# A minibinder for a GAF domain-containing protein

Our target is a GAF domain-containing protein from leotiomyceta.

Target sequence: MVHADASNFADGITKEDAYEQVLWQAEGLITDQRNWVCNLSNAASLLWHAYKSLESPSKDVNWAGFYVLDKSSQDPQLILGPFQGKVACQTIKFGKGVCGAAAATQETQLVRDVEEFPGHIACDGDSKSEIVVPIVVAQDDGSKKLVAIIDIDCAELNGFDEVDKAHLEQLAALLAKSCDW

Starting binder: MVKAKLRLIGAGYPYLSDAQKLIARAALRRVKADGRLSARSRRNLRLIVAWLAKNNRDFRRRYRRFRRRYPDDDQ

Computed backbone of the complex, before any changes:
Amino acid sequence: MVHADASNFADGITKEDAYEQVLWQAEGLITDQRNWVCNLSNAASLLWHAYKSLESPSKDVNWAGFYVLDKSSQDPQLILGPFQGKVACQTIKFGKGVCGAAAATQETQLVRDVEEFPGHIACDGDSKSEIVVPIVVAQDDGSKKLVAIIDIDCAELNGFDEVDKAHLEQLAALLAKSCDW
Amino acid sequence: MVKAKLRLIGAGYPYLSDAQKLIARAALRRVKADGRLSARSRRNLRLIVAWLAKNNRDFRRRYRRFRRRYPDDDQ
């Protein structure tokens, strides 16, 4: 490929190496930058281009981005943050769908087949698999506060595995400590 | 200091030429595998940083901050 995407990641790159490049570039970009709009926008772009550099099913990622805690809402919910892909659900209630489950449990949701997830809410009917990783910050009292989620959807089954989980959890931790929320 | 310099280059990566991107990615892979770089690879990274600092205003500001944190790093 002679386009800018090919020049960002090597042809034939493995998923592990693509994620290591994502984390490397993200660590550089967030240094001395605490604005979450800036940092999440860059992270979404890095994730998008990383997946588009891989083979199927990873190449069939059709959405990659973030939802953030909706500070204007009286009830616990997330609102659409920076992303790559088609327009998506604007808000997500805690506990509802894959994203809401990640928010409510503060645990990664790795979903091989969204049709097998109880209560799945389809923002895009083409998505078949999904991974959602919570971004949490430690509070002064030792509790954890959910501030955002990483959400990535794939148009094929089994788009995500333990490699995605491990590296996205590293990215979540990096973003949690590097942004003013 | 190698890890910190690679992190600095990561911030400038989108501005690099294709040839410079190849050098940077190879250095990252080498540090992952061996924990260090050859003298030639270290020289190539110094040239990349110098080029970025000369040609990119945003990177120059990052470079000054890096220099304050690592004043003894060979450039």

Every structure and binding effect here is computed, and none is measured.

## Around the target's Asn8

We begin with Lys21 to Tyr in the binder's second helix, where the lysine hydrogen-bonds to target Asn8. What this edit does, basically, is sharply reduce predicted binding. The variant has no reliable placement on the target, perhaps because a rigid ring cannot follow the lysine's path to Asn8.

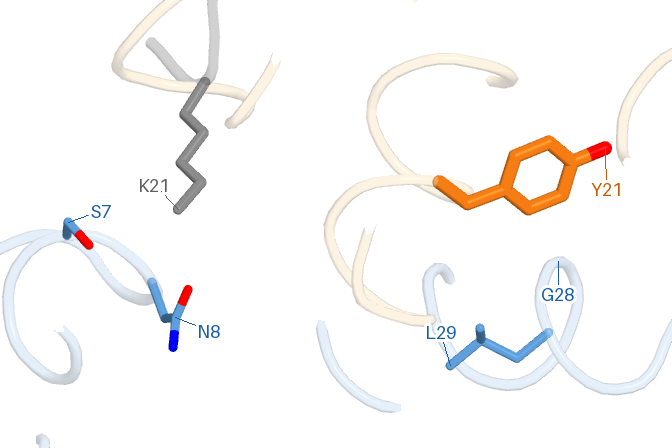
Binder Lys21 to Tyr is overlaid on the earlier pose near target Asn8, with the old side chain gray, the new one orange and target residues blue. Throughout, dashed lines are the polar contacts of just the one model drawn; the description keeps to bonds found in a majority of the models.

Next come binder Arg7 to Tyr, Lys21 to Pro and Arg65 to Glu. The old residues respectively touch target Glu27, hydrogen-bond to Asn8 and form a salt bridge with Asp32. Assessed for binding, this variant is predicted to hold far less strongly than the current lead, still our starting design. Its pose is uncertain. Proline may disrupt the helix, and glutamate may repel target Asp32.

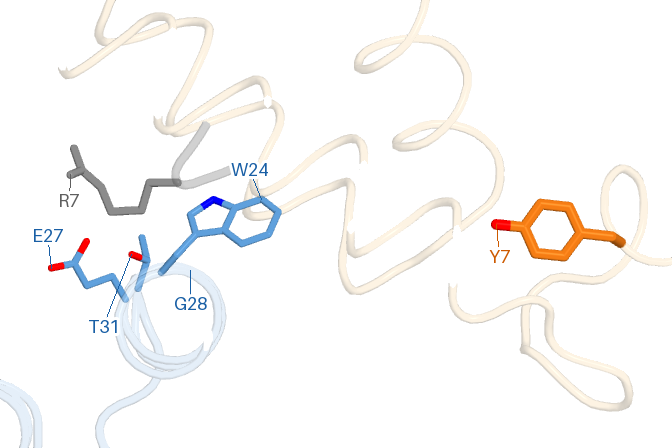
Binder Arg7 to Tyr is overlaid on the earlier pose near target Glu27 and Gly28.

Now take binder Ala11 to Asn, Tyr13 to Val and Arg25 to Ile. The alanine lies against target Gly28 and Leu29, and the arginine grazes the region around Asn8 and Gln21. The tyrosine rests on target Trp24 and Gln25 and hydrogen-bonds to Asn8's backbone. In prediction, this looks like a much worse binder, with no dependable pose. Losing the tyrosine's broad ring is one possible cause.

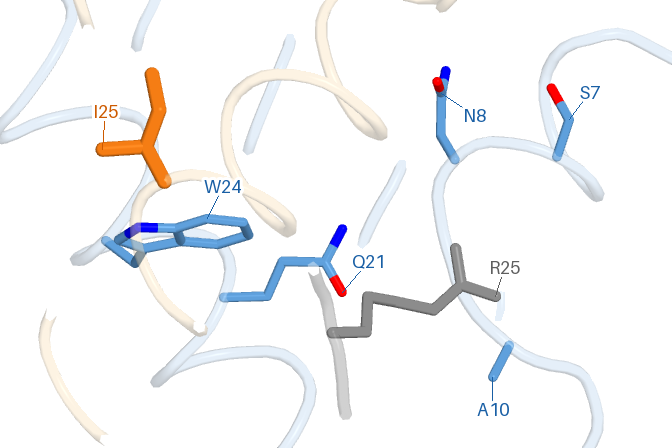
Binder Arg25 to Ile is overlaid on the earlier pose near target Asn8, Gln21 and Trp24.

## The target's Trp24 helix and the loop beyond

This variant combines binder Tyr13 to Phe, Leu28 to Phe and Arg62 to Gln. Tyr13 and Leu28 both touch target Trp24, while Arg62 contacts target Leu29 and hydrogen-bonds to the backbone of Gly28, Leu29 and Thr31. My guess, from the computation, is that these edits greatly weaken binding. No trustworthy pose emerges. The missing hydroxyl or positive charge could matter, but neither is tested alone.

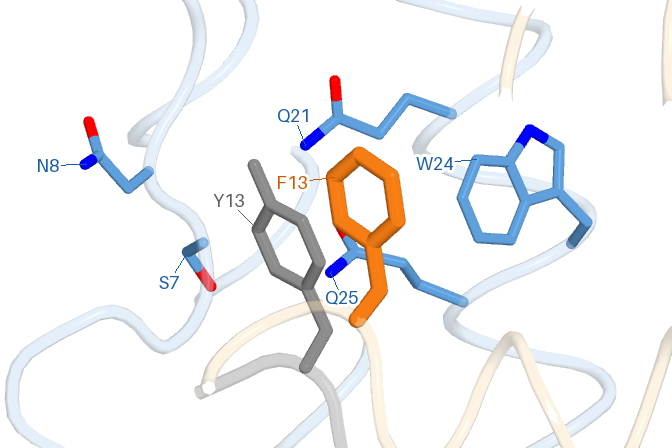
Binder Tyr13 to Phe is shown near target Asn8, Trp24 and Gln25.

Consider binder Leu28 to Tyr, Arg62 to Lys and Arg69 to Lys, at positions meeting target Trp24, the backbone around Leu29 and, through a salt bridge, Asp32. The model expects binding to hold about level, so the lead stays. Tyr28 still touches target Trp24, Lys62 bonds to the backbone of target Leu29 and Thr31, and Lys69 keeps the bridge. The replacements seem to do similar jobs.

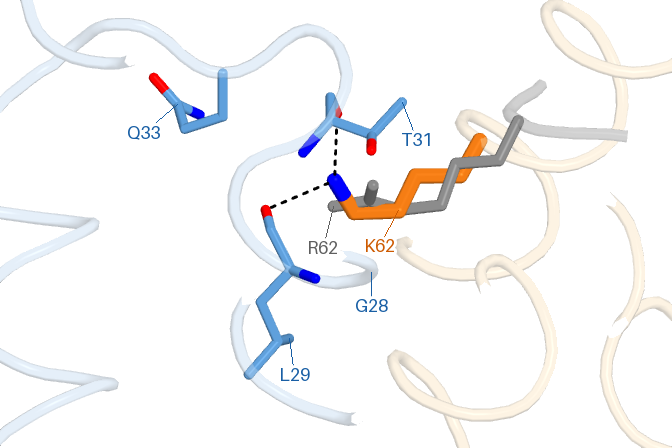
Binder Arg62 to Lys is shown near target Gly28, Leu29 and Thr31.

In the binder's first helix, we have Arg7 to Phe, Ala11 to Leu and Pro14 to Gln. The old residues touch target Glu27, lie against Gly28 and Leu29, and brush Gln25, respectively. When binding is examined, the result is a large predicted loss. The pose is unresolved, though leucine might crowd the close approach to target Gly28.

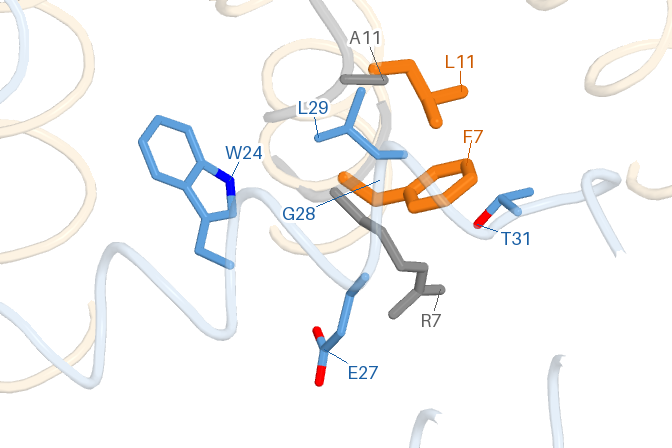
Binder Arg7 to Phe and Ala11 to Leu are overlaid on the earlier pose near target Glu27, Gly28 and Leu29.

Here is a single edit, binder Arg25 to Trp, where the arginine only skims target Ser7, Asn8, Ala10 and Gln21. What it does is boost predicted binding, and this variant becomes the current lead. Trp25 settles against target Glu20, Gln21 and Trp24, while binder Pro14 and Tyr15 gain contact with target Ala4. The broad indole ring probably covers surface that arginine leaves underused.

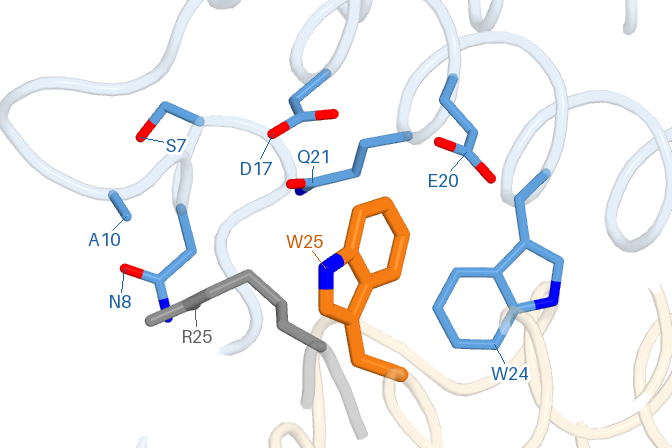
Binder Arg25 to Trp is shown near target Glu20, Gln21 and Trp24.

Now we trim the binder with Leu6 to Val, Ile9 to Val and Ala24 to Gly. All face target Trp24: Leu6 through a backbone hydrogen bond, Ile9 glancingly and Ala24 directly. The variant is predicted to bind far less strongly than the lead, and cannot be placed reliably. Glycine may remove a useful methyl group and loosen the helix.

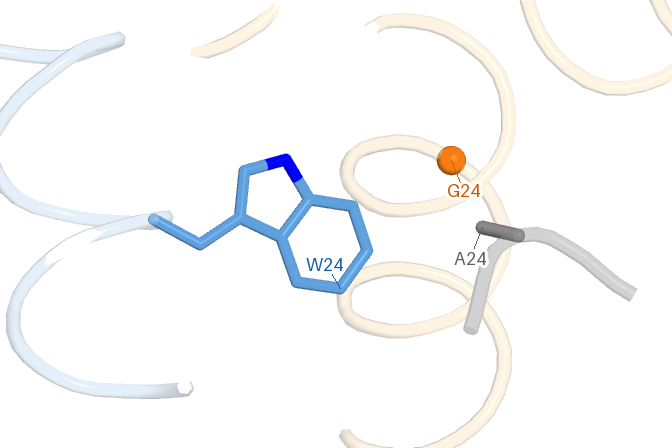
Binder Ala24 to Gly is overlaid on the earlier pose beside target Trp24.

Then come binder Leu6 to Ala, Lys21 to Arg and Arg62 to Val. Leu6 bonds to target Trp24, Lys21 now only grazes target Asn8, and Arg62 bonds to the backbone of target Gly28 and Leu29. This looks like a far worse binder in the model, with no settled pose. Valine's side chain cannot donate those backbone bonds, which may contribute.

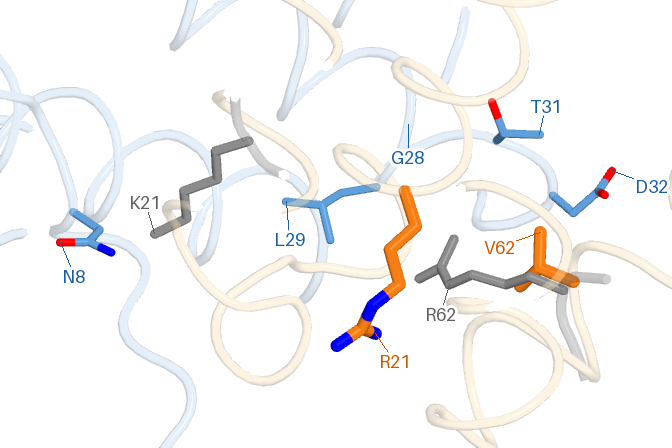
Binder Arg62 to Val and Lys21 to Arg are overlaid on the earlier pose near target Leu29 and Asn8.

## Along the target's Glu20 and Glu27

Take binder Arg7 to Val alone, replacing the side chain against target Glu27. My guess, going by the prediction, is that it weakens binding severely. The pose becomes uncertain, so contacts cannot explain the result, and it may be specific to this version of the binder.

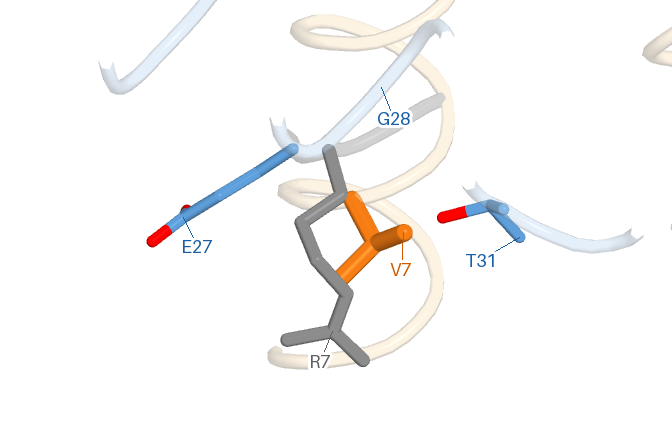
Binder Arg7 to Val is overlaid on the earlier pose near target Glu27.

The next binder edits are Lys21 to Arg, Leu28 to His and Arg40 to Lys. Lys21 brushes target Asn8, Leu28 touches target Trp24, and Arg40 has no lasting contact. The model expects binding to rise, and all three edits enter the lead. His28 keeps the Trp24 contact while touching and hydrogen-bonding to target Glu20. Arg21 rests against target Asn8, and Trp25 reaches target Asp17. A polar ring plausibly suits this half-aromatic, half-acidic site, although its contribution is not isolated.

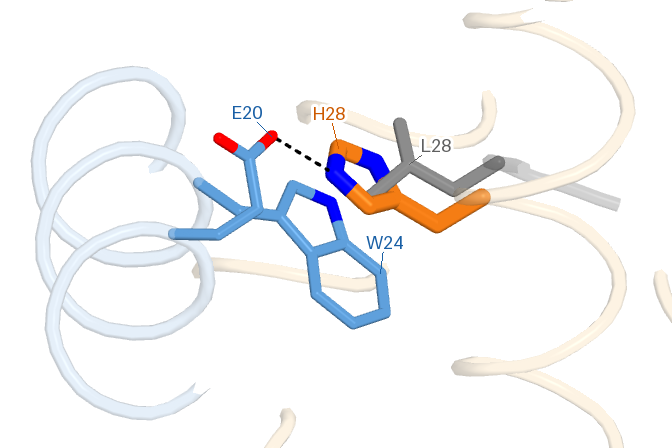
Binder Leu28 to His is shown with target Glu20 and Trp24.

We now combine binder Arg7 to Val, Pro14 to Gln and Arg62 to Lys. Arg7 touches target Glu27, Pro14 touches target Ala4 and shares a backbone hydrogen bond with Asp5, and Arg62 holds the backbone of target Gly28 and Leu29. The computed result for binding is a gain, giving a new lead. Val7 touches target Glu27, Gln14 skims target Gln25, and Lys62 touches target Leu29 and bonds to its backbone and Thr31's. Binder Ala11 loses its Leu29 contact. These shifts do not clearly explain the gain, but Val7's effect appears to depend on its companions.

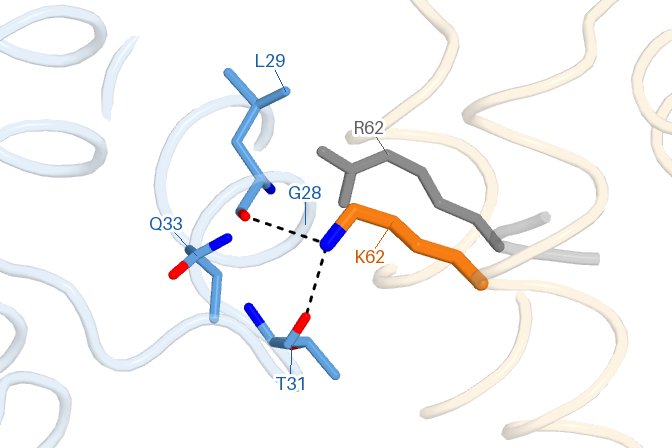
Binder Arg62 to Lys is shown near target Leu29 and Thr31.

## The interface core and its edges

Next are binder Ile9 to Val, Leu22 to Glu and Arg36 to Glu. Ile9 just brushes target Trp24, and the others make no regular contact. What these edits do is boost predicted binding, and all are carried forward. Val9 still only brushes Trp24 and neither glutamate engages the target, so the contacts offer no explanation.

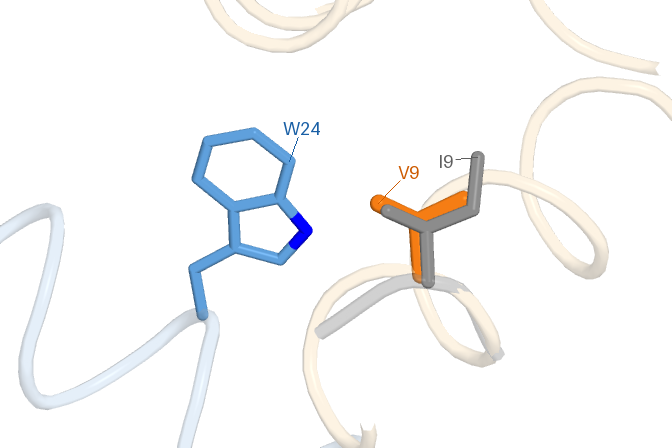
Binder Ile9 to Val is shown beside target Trp24.

Consider binder Gly10 to Glu, Gln14 to Trp and Ala24 to Val. Gly10 skims target Trp24, Gln25 and Gly28, Gln14 now touches target Ala4, and Ala24 meets target Trp24. This variant is predicted to bind far less strongly than the lead, without a credible pose. Every edit adds bulk, so crowding is plausible.

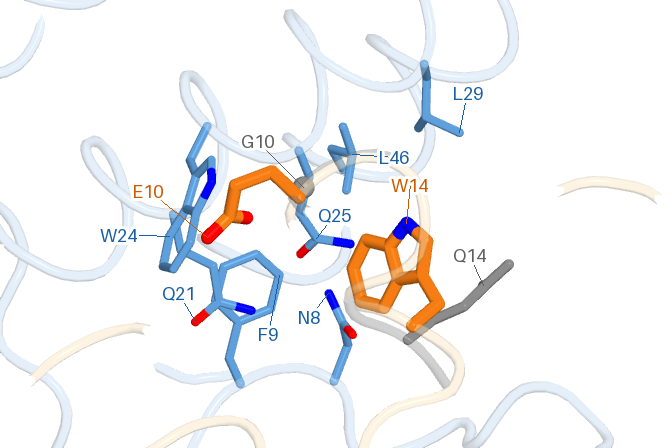
Binder Gln14 to Trp and Gly10 to Glu are overlaid on the earlier pose near target Trp24, Gln25 and Leu29.

Then we have binder Ala24 to Arg, His28 to Tyr and Lys62 to His. The first two positions touch target Trp24, His28 also bonds to target Glu20, and Lys62 bonds to the backbone of target Leu29 and Thr31. In prediction, this looks like a much worse binder, and its placement is unclear. Arginine may not fit in alanine's space, and histidine may lack lysine's reach.

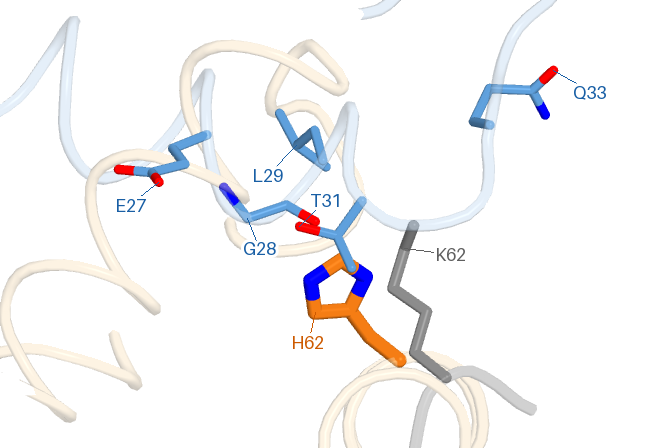
Binder Lys62 to His is overlaid on the earlier pose near target Leu29 and Thr31.

## The target's N-terminus and Asp32

Here are binder Leu6 to Met, Tyr15 to Gly and Arg65 to Gln. The old residues respectively bond to target Trp24, cover Val2 and His3, and touch Asp32. My guess from the model is that binding weakens greatly. There is no dependable pose, possibly because both an aromatic surface and a charge near target Asp32 disappear.

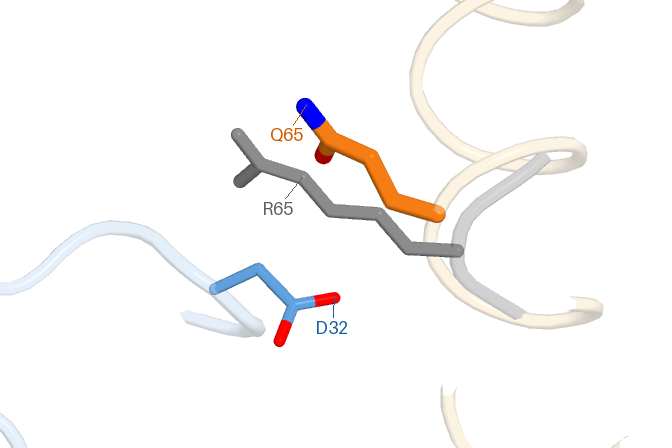
Binder Arg65 to Gln is overlaid on the earlier pose beside target Asp32.

Now take binder Ala11 to Leu, Asn56 to Gly and Arg65 to Thr. Ala11 touches target Gly28, Asn56 sits in a loop without sustained target contact, and Arg65 touches target Asp32. The model expects binding to fall steeply. Leu11 reaches target Gly28 and Leu29, and Val9 meets target Trp24, but Thr65 only grazes target Asp32. Binder Lys62 loses its packing against Leu29, and Arg69 its salt bridge. A looser hold by the fourth helix may outweigh the additions.

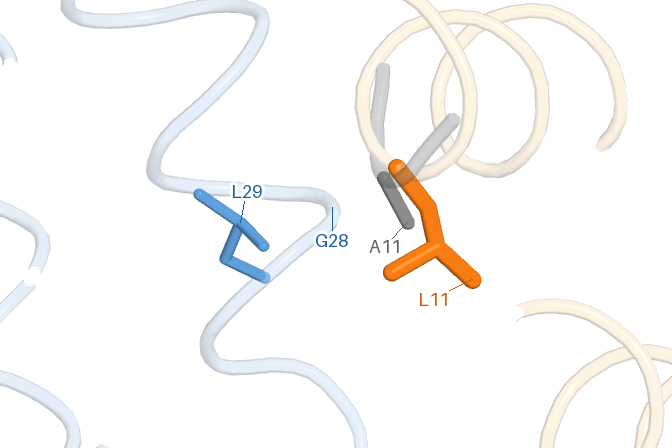
Binder Ala11 to Leu is shown with target Gly28 and Leu29.

Consider binder Tyr15 to Leu, Arg29 to Lys and Arg69 to His. Tyr15 covers target Val2 and His3, while the arginines form salt bridges with target Asp17 and Asp32, respectively. The computed result for binding is a large loss. Lys29 keeps its bridge, but Leu15 and His69 disengage, and Lys62 loses its packing against target Leu29. Binder Arg65 now bridges to target Asp32, Val9 meets target Trp24, and Trp25 meets target Asp17, apparently without making up the difference.

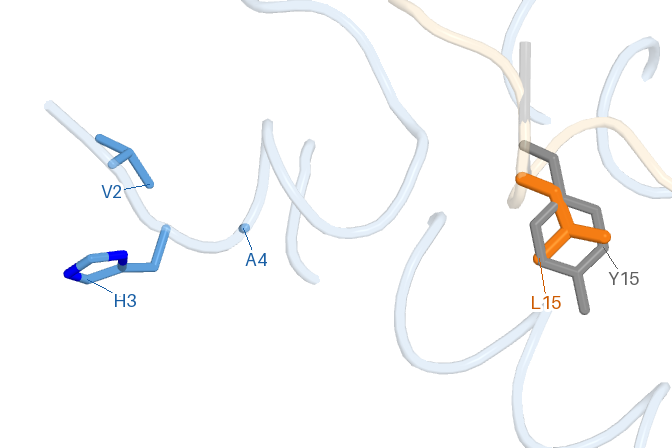
Binder Tyr15 to Leu is shown near target Val2, His3 and Ala4.

## What this target wants

The best design is the lead completed by Ile9 to Val, Leu22 to Glu and Arg36 to Glu. It is predicted to bind far better than the start, with a confidently modelled interface.

Final binder: MVKAKLVLVGAGYQYLSDAQREIAWAAHRRVKADGELSAKSRRNLRLIVAWLAKNNRDFRRKYRRFRRRYPDDDQ

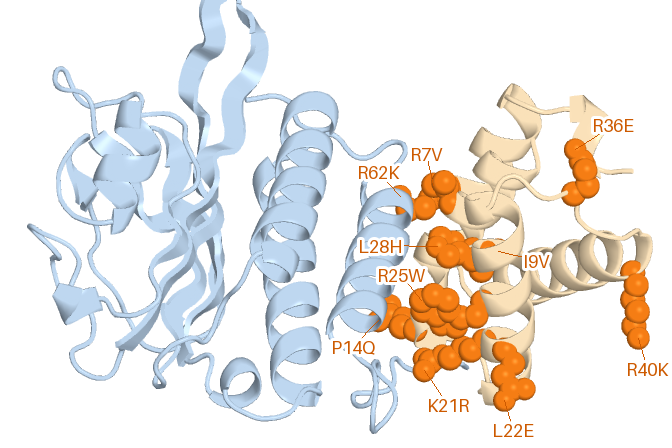
The final complex shows the target in pale blue, the binder in pale orange and side chains that differ from the start as orange spheres.

The predictions favor surrounding target Trp24 with binder rings: Tyr13, His28, which also bonds to target Glu20, and Trp25, the only edit shown to help on its own. Binder Leu6 adds a backbone hydrogen bond there. They favor small residues at binder positions 10, 11 and 24, and keeping Tyr15 against the target's N-terminus, where binder Gln14 and Trp51 also make contact.

Around that core, they favor long, positive side chains: binder Arg29 for target Asp17, Lys32 for Glu20, Lys62 for the backbone of Leu29 and Thr31, and Arg65 and Arg69 for Asp32. They disfavor tyrosine at binder position 21 and, less certainly because those edits come in groups, crowding the small positions or removing these charges. Binder position 7 needs testing in context, since valine there is predicted to hurt alone yet belongs to the best design.